User: Which surface of the single-stranded DNA-binding protein from Caulobacteraceae does this minibinder cover?

Target: MTANRVTLIGRLGTNPEFRTTNNGAKVATFRIATEERWKKDGERKSRTTWHTVETFMQGTVKFLEAYVQKGDLVEVTGILRYDEFEKGGVKQSRAKIAMSGPQHQLTVLQGSRSNGASQPDEPADRDFQPEIDEPVC

Starting binder: GSPEGQREFQEEFAEMDEEESAIIAELLRELRREGLVTPENLEEVFRAFRRILRLLRELREAQ

Structure prediction before any mutation:
């Protein structure tokens, strides 16, 4: 028995992107931001983590294309996977959340403001910079 | 719209033919931009679209 289950609640940092694979399957990709907050020496601190979500579930792909946009608050369930590749001869590994089975869901919990405000959920504090995770915004 | 309702909508979306799904997608996008569709009413709006599409198909078949 094994288990691999990820649940994320966060806002999209960009509109979803779509591509067609070599096999003809349509895939949607988007990034969502999650935030951790704490206090240190009386100061409020926060950290934003960006997650890449990928789905081949065709109904979800169509729904992302038709309705979901930057700034939306969504709940996503899927599995944690790592893509391995080489860059300059060095092996690299990049995490993603894959939605590929009927148990995986995407739910819009709250829309963004009209006119797609310019990242209202951006990190409020620059004390914590992502080391290699470039924000999509 | 409940999480289950949004899931059902997505499953139905997968089964629409390409022309119908493109029309629904464009209407949803436009209505959302105008503030007329929200996560709370999304599945009801989609049900209304399905009923309209069914009626139009029936009217075309009756000719």
């Amino acid at each position: 028995m094994t288990a691999n289950r990820v649940t994320l609640i966060g806002r999209l940092g960009t509109n979803p992107e779509f591509r067609t694979t070599n096999n003809g399957a349509k895939v949607a990709t988007f990034r969502i931001a999650t935030e951790e907050r704490w206090k240190k020496d009386g100061e409020r601190k926060s950290r934003t983590t960006w997650h890449t979500v990928e789905t081949f579930m065709q109904g979800t792909v169509k729904f992302l294309e038709a309705y979901v946009q930057k700034g939306d608050l969504v709940e996503v369930t899927g599995i944690l996977r790592y893509d391995e590749f080489e860059k300059g001869g060095v092996k690299q590994s990049r995490a993603k959340i894959a939605m590929s089975g009927p148990q995986h869901q995407l739910t819009v919990l709250q829309g963004s403001r009209s006119n797609g405000a310019s990242q209202p959920d951006e990190p409020a504090d620059r004390d914590f910079q992502p080391e290699i995770d470039e924000p999509v915004c | 719209g409940s999480p289950e309702g949004q899931r059902e909508f997505q499953e139905e979306f997968a089964e629409m033919d390409e022309e119908e799904s493109a029309i629904i997608a464009e209407l949803l996008r436009e209505l959302r931009r105008e503030g007329l569709v929200t996560p709370e009413n999304l599945e009801e709006v989609f049900r209304a679209f399905r009923r309209i599409l069914r009626l139009l198909r029936e009217l075309r078949e009756a000719q």

Expert: It covers a target helix bearing K62, F63, A66 and Y67, and a strand running from Q105 to Q110. All structures and binding effects here are computed estimates, untested by experiment. Substitutions are always in the binder and are judged against the working design, initially the starting sequence.

User: Binder Q6 hydrogen-bonds to the target's V108 backbone, A25 and L28 touch target A66, and V37 meets target Y67. For binding, is Q6V+A25Y+L28A+V37W an upgrade or a downgrade?

Expert: A large predicted downgrade, with no reliable bound arrangement. Valine cannot make glutamine's side-chain hydrogen bond, which may contribute.

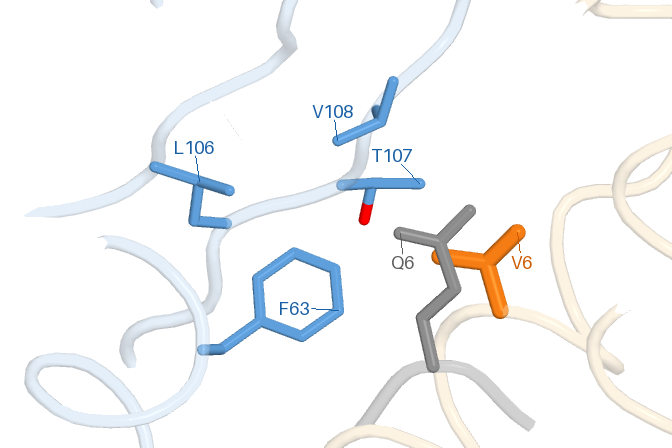
Q6V near target F63, T107 and V108, with the old side chain gray, the new one orange and target residues blue. Only one of the repeated predictions is pictured each time, with dashes for its possible hydrogen bonds; the discussion ignores those that don't recur across predictions.

User: Binder F9, S21 and L28 rest against target F63, K62 and A66 respectively, and binder E18 grazes that lysine. F9Y+E18Q+S21F+L28E: good idea or bad idea for binding?

Expert: Bad idea; predicted binding drops sharply, and the binder's placement is uncertain. Putting a charge at the nonpolar position 28 could be costly.

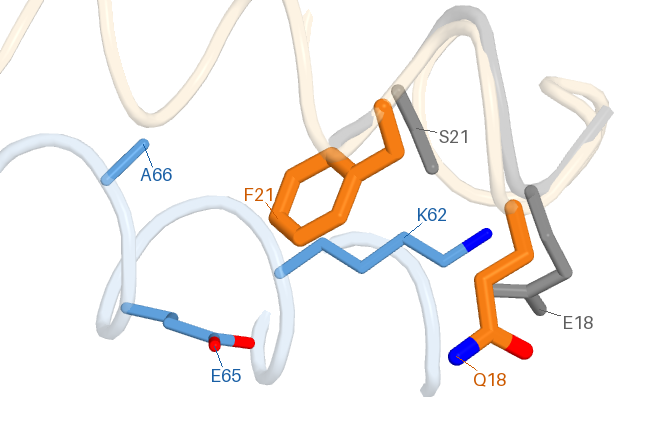
S21F and E18Q near target K62, E65 and A66.

User: Does Q6I+R7N+R32A+P39L weaken or strengthen association? Binder Q6, R7 and R32 hydrogen-bond to the target backbone, R32 also pairs with target D72, and P39 touches target V108 and Q110.

Expert: It greatly weakens predicted association. No dependable complex emerges, perhaps because isoleucine and alanine cannot replace those polar links.

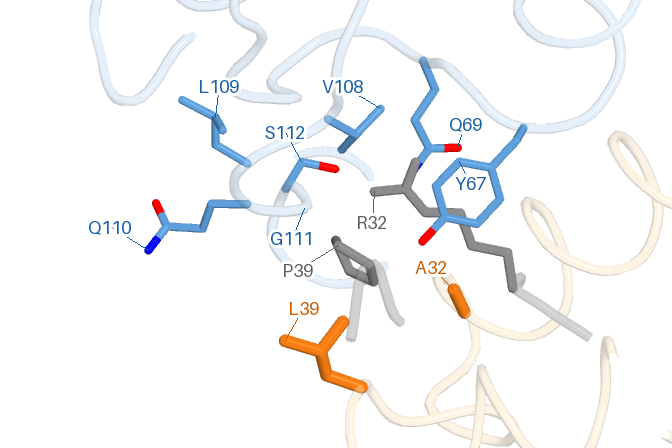
R32A and P39L, overlaid on the earlier pose, near target Y67, Q69 and V108.

User: Is P3L+S21P+T38S+L42I bad news for binding? Binder P3 contacts target T107, S21 meets target K62, T38 skims target Y67, and L42 lies against target F63 and Y67.

Expert: Yes, modelled binding suffers badly. The contacts persist, and binder L3 adds target L109, so they don't explain it. Proline may strain the binder's second helix.

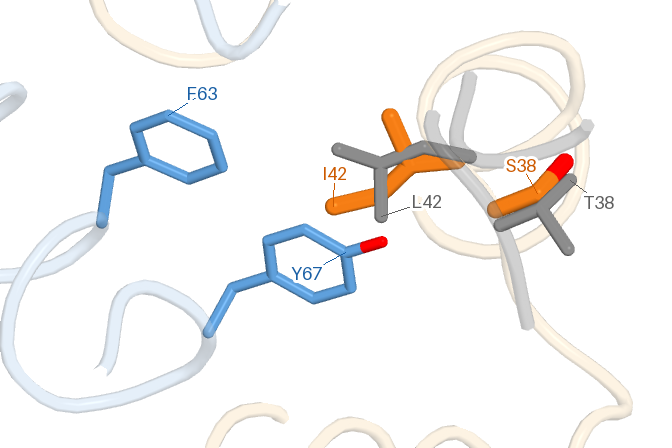
L42I and T38S beside target F63 and Y67.

User: Binder P3, F9, L28 and P39 touch target T107, F63, A66 and V108 respectively. Is P3G+F9Y+L28I+P39Y an upgrade or a downgrade?

Expert: A steep computed downgrade, without a trustworthy pose. One possibility is that tyrosine is too bulky where proline meets the target strand.

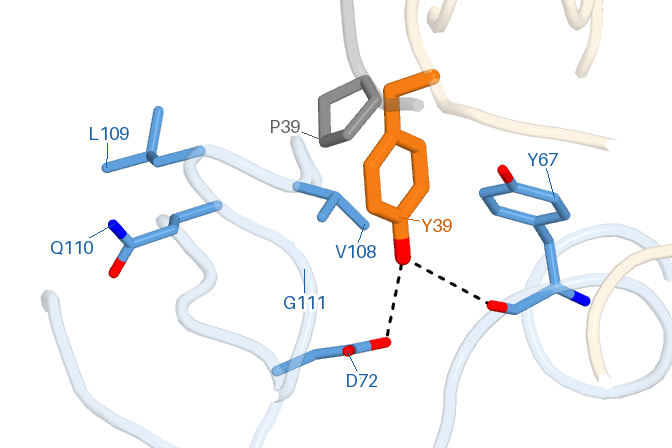
P39Y near target Y67, V108 and Q110.

User: P3G+R29K+L42M+L59A: good idea or bad? Binder P3 touches target T107, R29 hydrogen-bonds to the target's E65 backbone, L42 meets target F63 and Y67, and L59 has no steady partner.

Expert: Good idea; predicted affinity rises, and this becomes the working design. Binder M42 keeps the aromatic contacts, K29 rests on target A66, and G3 only brushes target T107. Binder Q6 and L28 gain target F63, though R7 loses its bond to target P102. Flexible methionine may fit the rings better, but its effect isn't isolated.

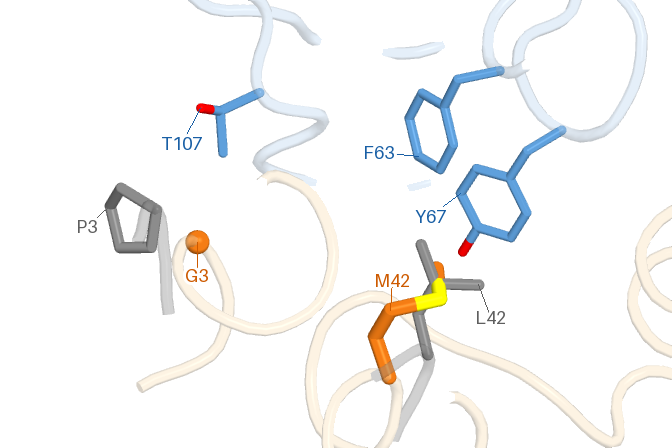
L42M and P3G with target F63, Y67 and T107.

User: Binder F13 covers target G59, K62 and F63, A25 grazes target A66, L28 spans target F63, A66 and Y67, and P39 meets target V108. Does F13Q+A25F+L28I+P39T weaken or strengthen association?

Expert: It weakens it severely in the prediction, leaving the docking unresolved. Polar glutamine may be a poor partner for target F63.

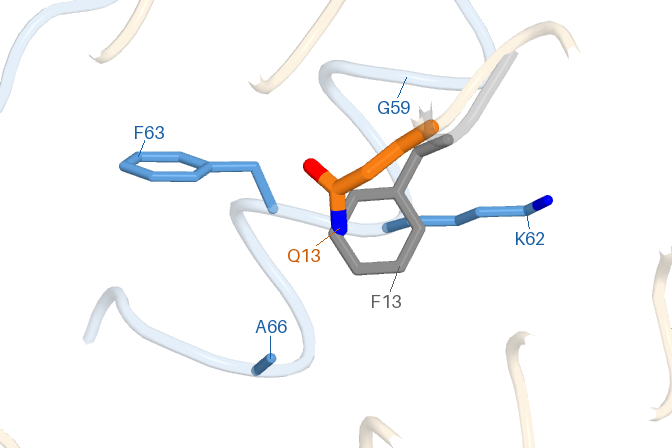
F13Q near target G59, K62 and F63.

User: Is G3A+Q10R+F13L+E58R bad news? Binder Q10 hydrogen-bonds to target T60 and L106, F13 covers target G59, K62 and F63, G3 skims target T107, and E58 makes no lasting contact.

Expert: Yes, predicted binding suffers. Binder R10 keeps the backbone bond to target L106 but bonds to target Q105 instead of T60. Binder L13 retains target K62 and F63, while L28 loses target F63. Arginine may fit this site less neatly than glutamine.

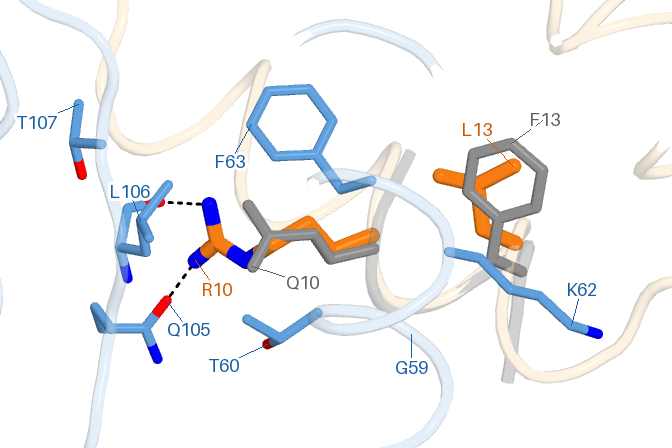
Q10R and F13L with target T60, K62, F63, Q105 and L106.

User: Binder A14 and M16 brush target G59 and K62 respectively, while L28 and R32 meet target Y67, with R32 also bridging to target D72. Is A14I+M16L+L28M+R32Q an upgrade or a downgrade?

Expert: A major predicted downgrade, with no convincing placement. Neutral glutamine cannot preserve the salt bridge, a plausible contributor.

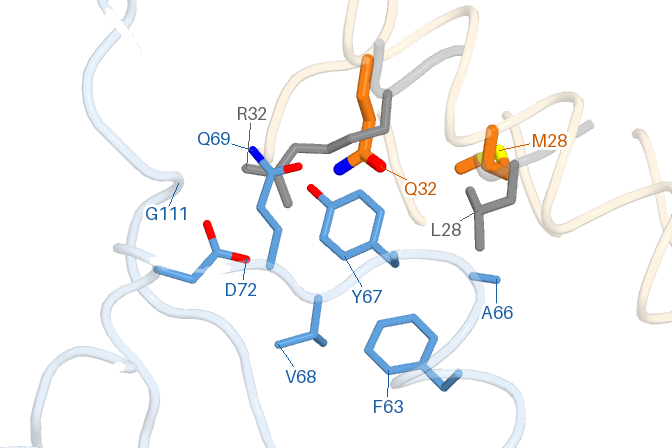
R32Q and L28M, overlaid on the earlier pose, near target F63, Y67 and D72.

User: Q6H+F9E+F13N+V37Q: good idea or bad? Binder Q6, F9 and F13 gather around target F63, and V37 touches target Y67.

Expert: Bad idea; computed binding plunges, and the new contacts are uncertain. Charged and polar replacements probably strip nonpolar cover from the target's rings.

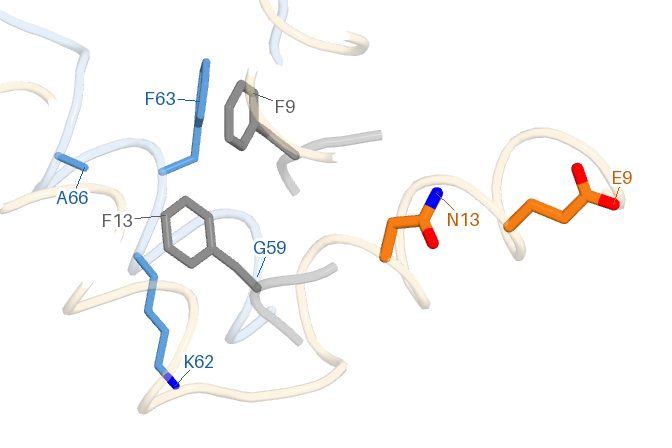
F13N and F9E, overlaid on the earlier pose, near target K62 and F63.

User: Does R7K+A25R+L28Y+R32K weaken or strengthen association? Binder R7 hydrogen-bonds to target Q105, A25 grazes target A66, L28 spans target F63, A66 and Y67, and R32 engages target Y67, Q69 and D72.

Expert: It greatly weakens modelled association, and the binder shifts. Its K7 bonds to the target's P102 backbone, R25 meets target A66, and Y28 keeps only target Y67. Binder K32 loses the salt bridge and backbone bond, suggesting that positive charge alone may not replace arginine's reach and hydrogen bonding.

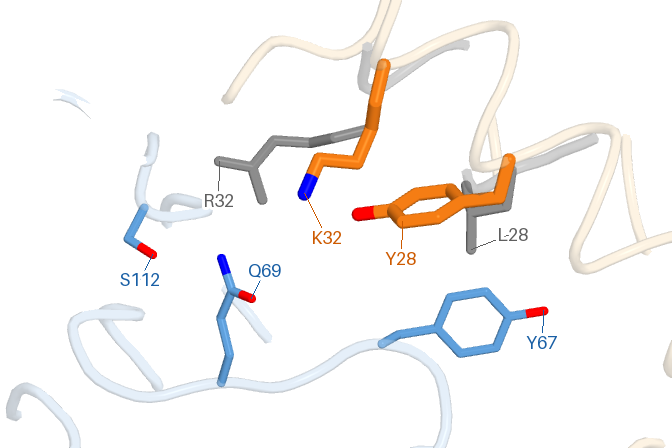
R32K and L28Y near target Y67, Q69 and S112, with the old binder overlaid on the new pose.

User: Binder S21 touches target K62, L28 and R32 meet target Y67, and P39 contacts target V108. Is S21P+L28I+R32P+P39L bad news?

Expert: Yes, expected binding suffers heavily, and no clear pose emerges. The new prolines lack backbone hydrogen-bond donors and may distort the second helix.

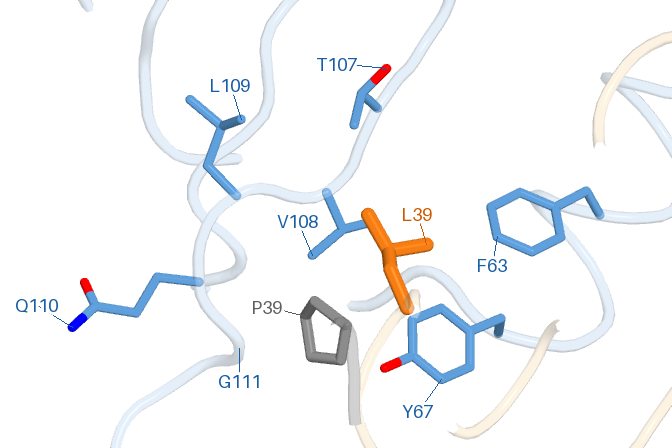
P39L, overlaid on the earlier pose, near target Y67, V108 and Q110.

User: Is Q10D+F13L+L28F+R32D an upgrade or a downgrade? Binder Q10 bonds to target T60 and L106, F13 and L28 touch target F63, and R32 pairs with target D72.

Expert: A large predicted downgrade, with the bound geometry in doubt. Aspartate at 32 could repel target D72, and at 10 it lacks glutamine's length and donor group.

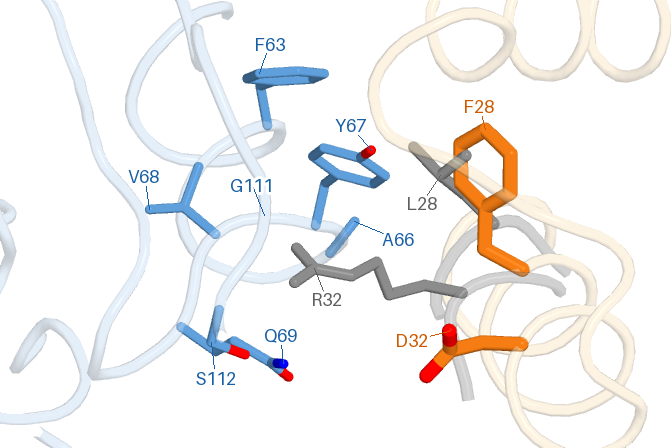
R32D and L28F, overlaid on the earlier pose, near target F63, Y67 and Q69.

User: Q6F+F9Y+A25S+K29R: good idea or bad? Binder Q6 bonds to the target's V108 backbone, F9 touches target F63, and A25 and K29 sit by target A66.

Expert: Bad idea; predicted binding drops. Binder F6 touches target F63 but loses the backbone bond. Binder Y9 bonds to the target's L106 backbone while binder Q10 loses that link, so tyrosine may displace a useful neighbor. Binder S25 and R29 make only glancing contact.

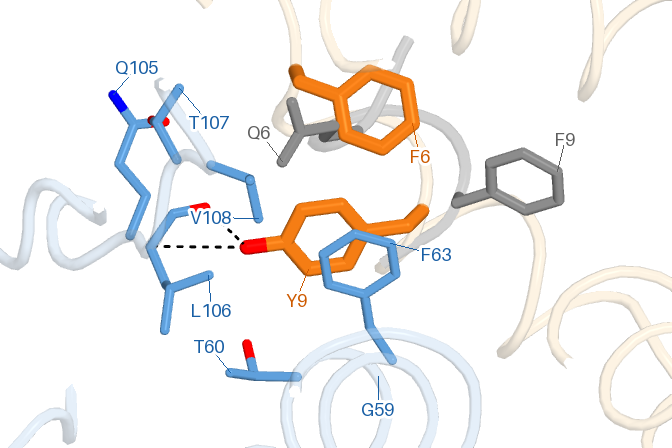
F9Y and Q6F with target T60, F63, L106 and V108.

User: Binder M16 skims target K62, K29 touches target A66, R32 pairs with target D72, and P39 meets target V108. Does M16E+K29L+R32F+P39I weaken or strengthen association?

Expert: It sharply weakens computed association, giving no credible complex. Phenylalanine cannot supply arginine's polar interactions, which may be part of the cause.

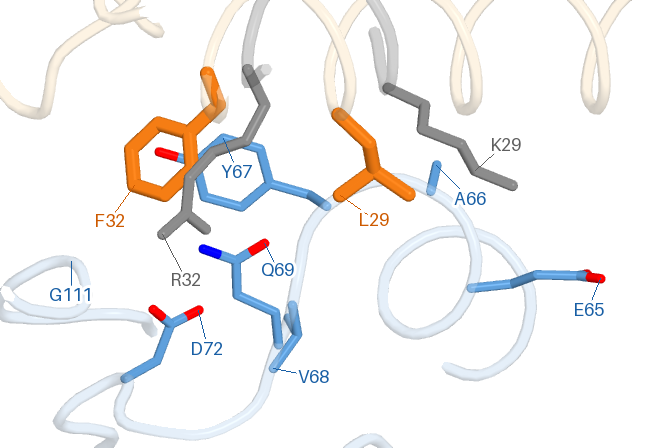
R32F and K29L, overlaid on the earlier pose, near target A66, Y67 and D72.

User: Is F13L+M16V+E18D+K29R bad news? Binder F13 covers target G59, K62 and F63, M16 grazes target K62, K29 touches target A66, and E18 has no steady partner.

Expert: No, good news: predicted binding rises, making this the working design. The backbones of binder L13 and V16 hydrogen-bond to target K62, which binder D18 just reaches. Restored R29 bonds to the target's E65 backbone. These links may outweigh contacts lost by binder L28 and P39. F13L and K29R also appear in poorer designs, so neither earns credit alone.

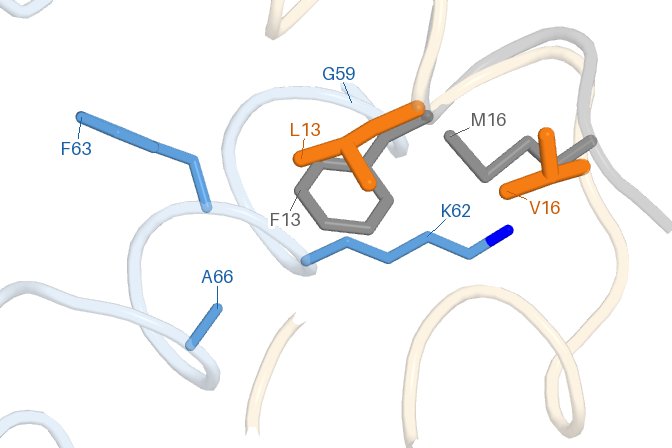
F13L and M16V with target G59, K62 and F63.

User: Binder Q10 bonds to target T60 and L106, L13 touches target F63, V16 holds target K62, and A25 meets target A66. Is Q10I+L13A+V16T+A25R an upgrade or a downgrade?

Expert: A severe predicted downgrade. Binder I10 loses the hydrogen bonds, A13 no longer reaches target F63, and R25 brings positive charge near target K62. Each could hurt, although binder T16 keeps its bond to that lysine and D17 gains a salt bridge with it.

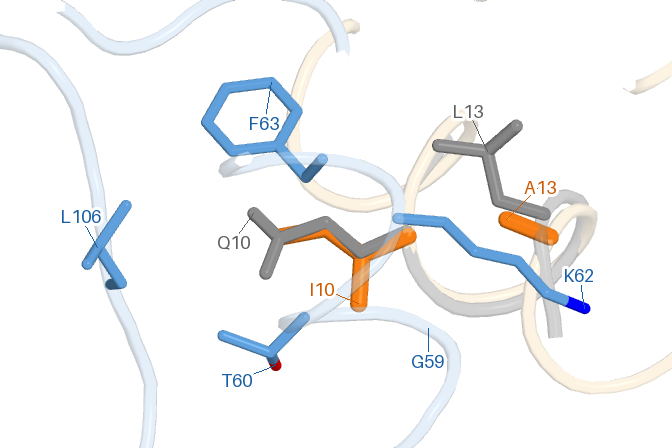
Q10I and L13A with target T60, K62, F63 and L106.

User: G1Q+D17T+S21A+E34R: good idea or bad? Binder S21 rests against target K62 and D17 brushes it, while G1 and E34 lack steady contacts.

Expert: Good idea; expected affinity rises, and this becomes the working design. Binder T17 and A21 only graze target K62, and Q1 and R34 stay unengaged. Binder R29 gains a bond to the target's A66 backbone, while V37 leaves target Y67. The contacts explain little, though alanine may stabilize the second helix.

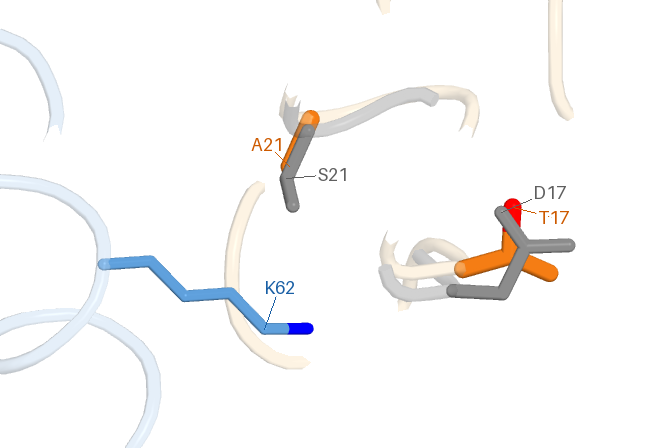
S21A and D17T beside target K62.

User: Does G3E+R7K+V16P+F46L weaken or strengthen association? Binder G3 skims the target strand, R7 touches target Q105, V16 bonds to target K62, and F46 lies against target F63 and Y67.

Expert: It greatly weakens predicted association, with no settled placement. Leucine may cover the rings less fully, and proline could reshape the loop holding target K62.

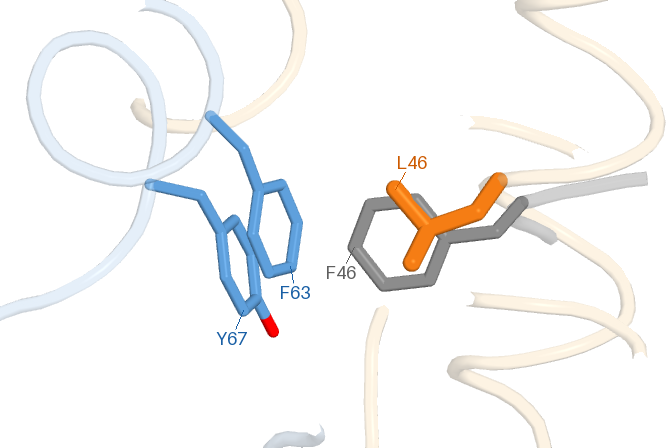
F46L, overlaid on the earlier pose, beside target F63 and Y67.

User: Which design is best overall?

Expert: The one carrying G1Q+P3G+F13L+M16V+D17T+E18D+S21A+E34R+L42M+L59A, with position 29 back to arginine. It is predicted to bind far better than the start, with a confidently modelled interface.

Final binder: QSGEGQREFQEELAEVTDEEAAIIAELLRELRRRGLVTPENMEEVFRAFRRILRLLREAREAQ

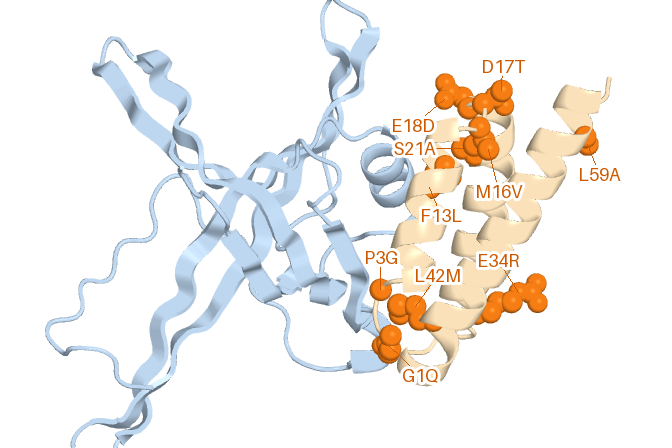
The final complex, with the target pale blue, the binder pale orange and side chains that differ from the start as orange spheres.

User: What does this target want from a binder?

Expert: The predictions favor nonpolar cover for target F63, Y67 and V108, supplied by binder F9, L13, L28, M42 and F46. Around that patch, they favor glutamines at binder 6 and 10 to hydrogen-bond with the target strand's backbone. Arginines at binder 29 and 32 bond to the target helix's backbone, with R32 also pairing with target D72. Target K62 is held by the backbones of binder L13 and V16 and a salt bridge from binder D18, while small alanines suit binder 21 and 25.

Because the substitutions come in groups, individual preferences remain inferences. Still, every design replacing binder Q6, Q10, L28, R32 or P39 fares worse. The predictions also argue against prolines within the second helix, added positive charge beside target K62, and polar replacements for the nonpolar side chains covering target F63.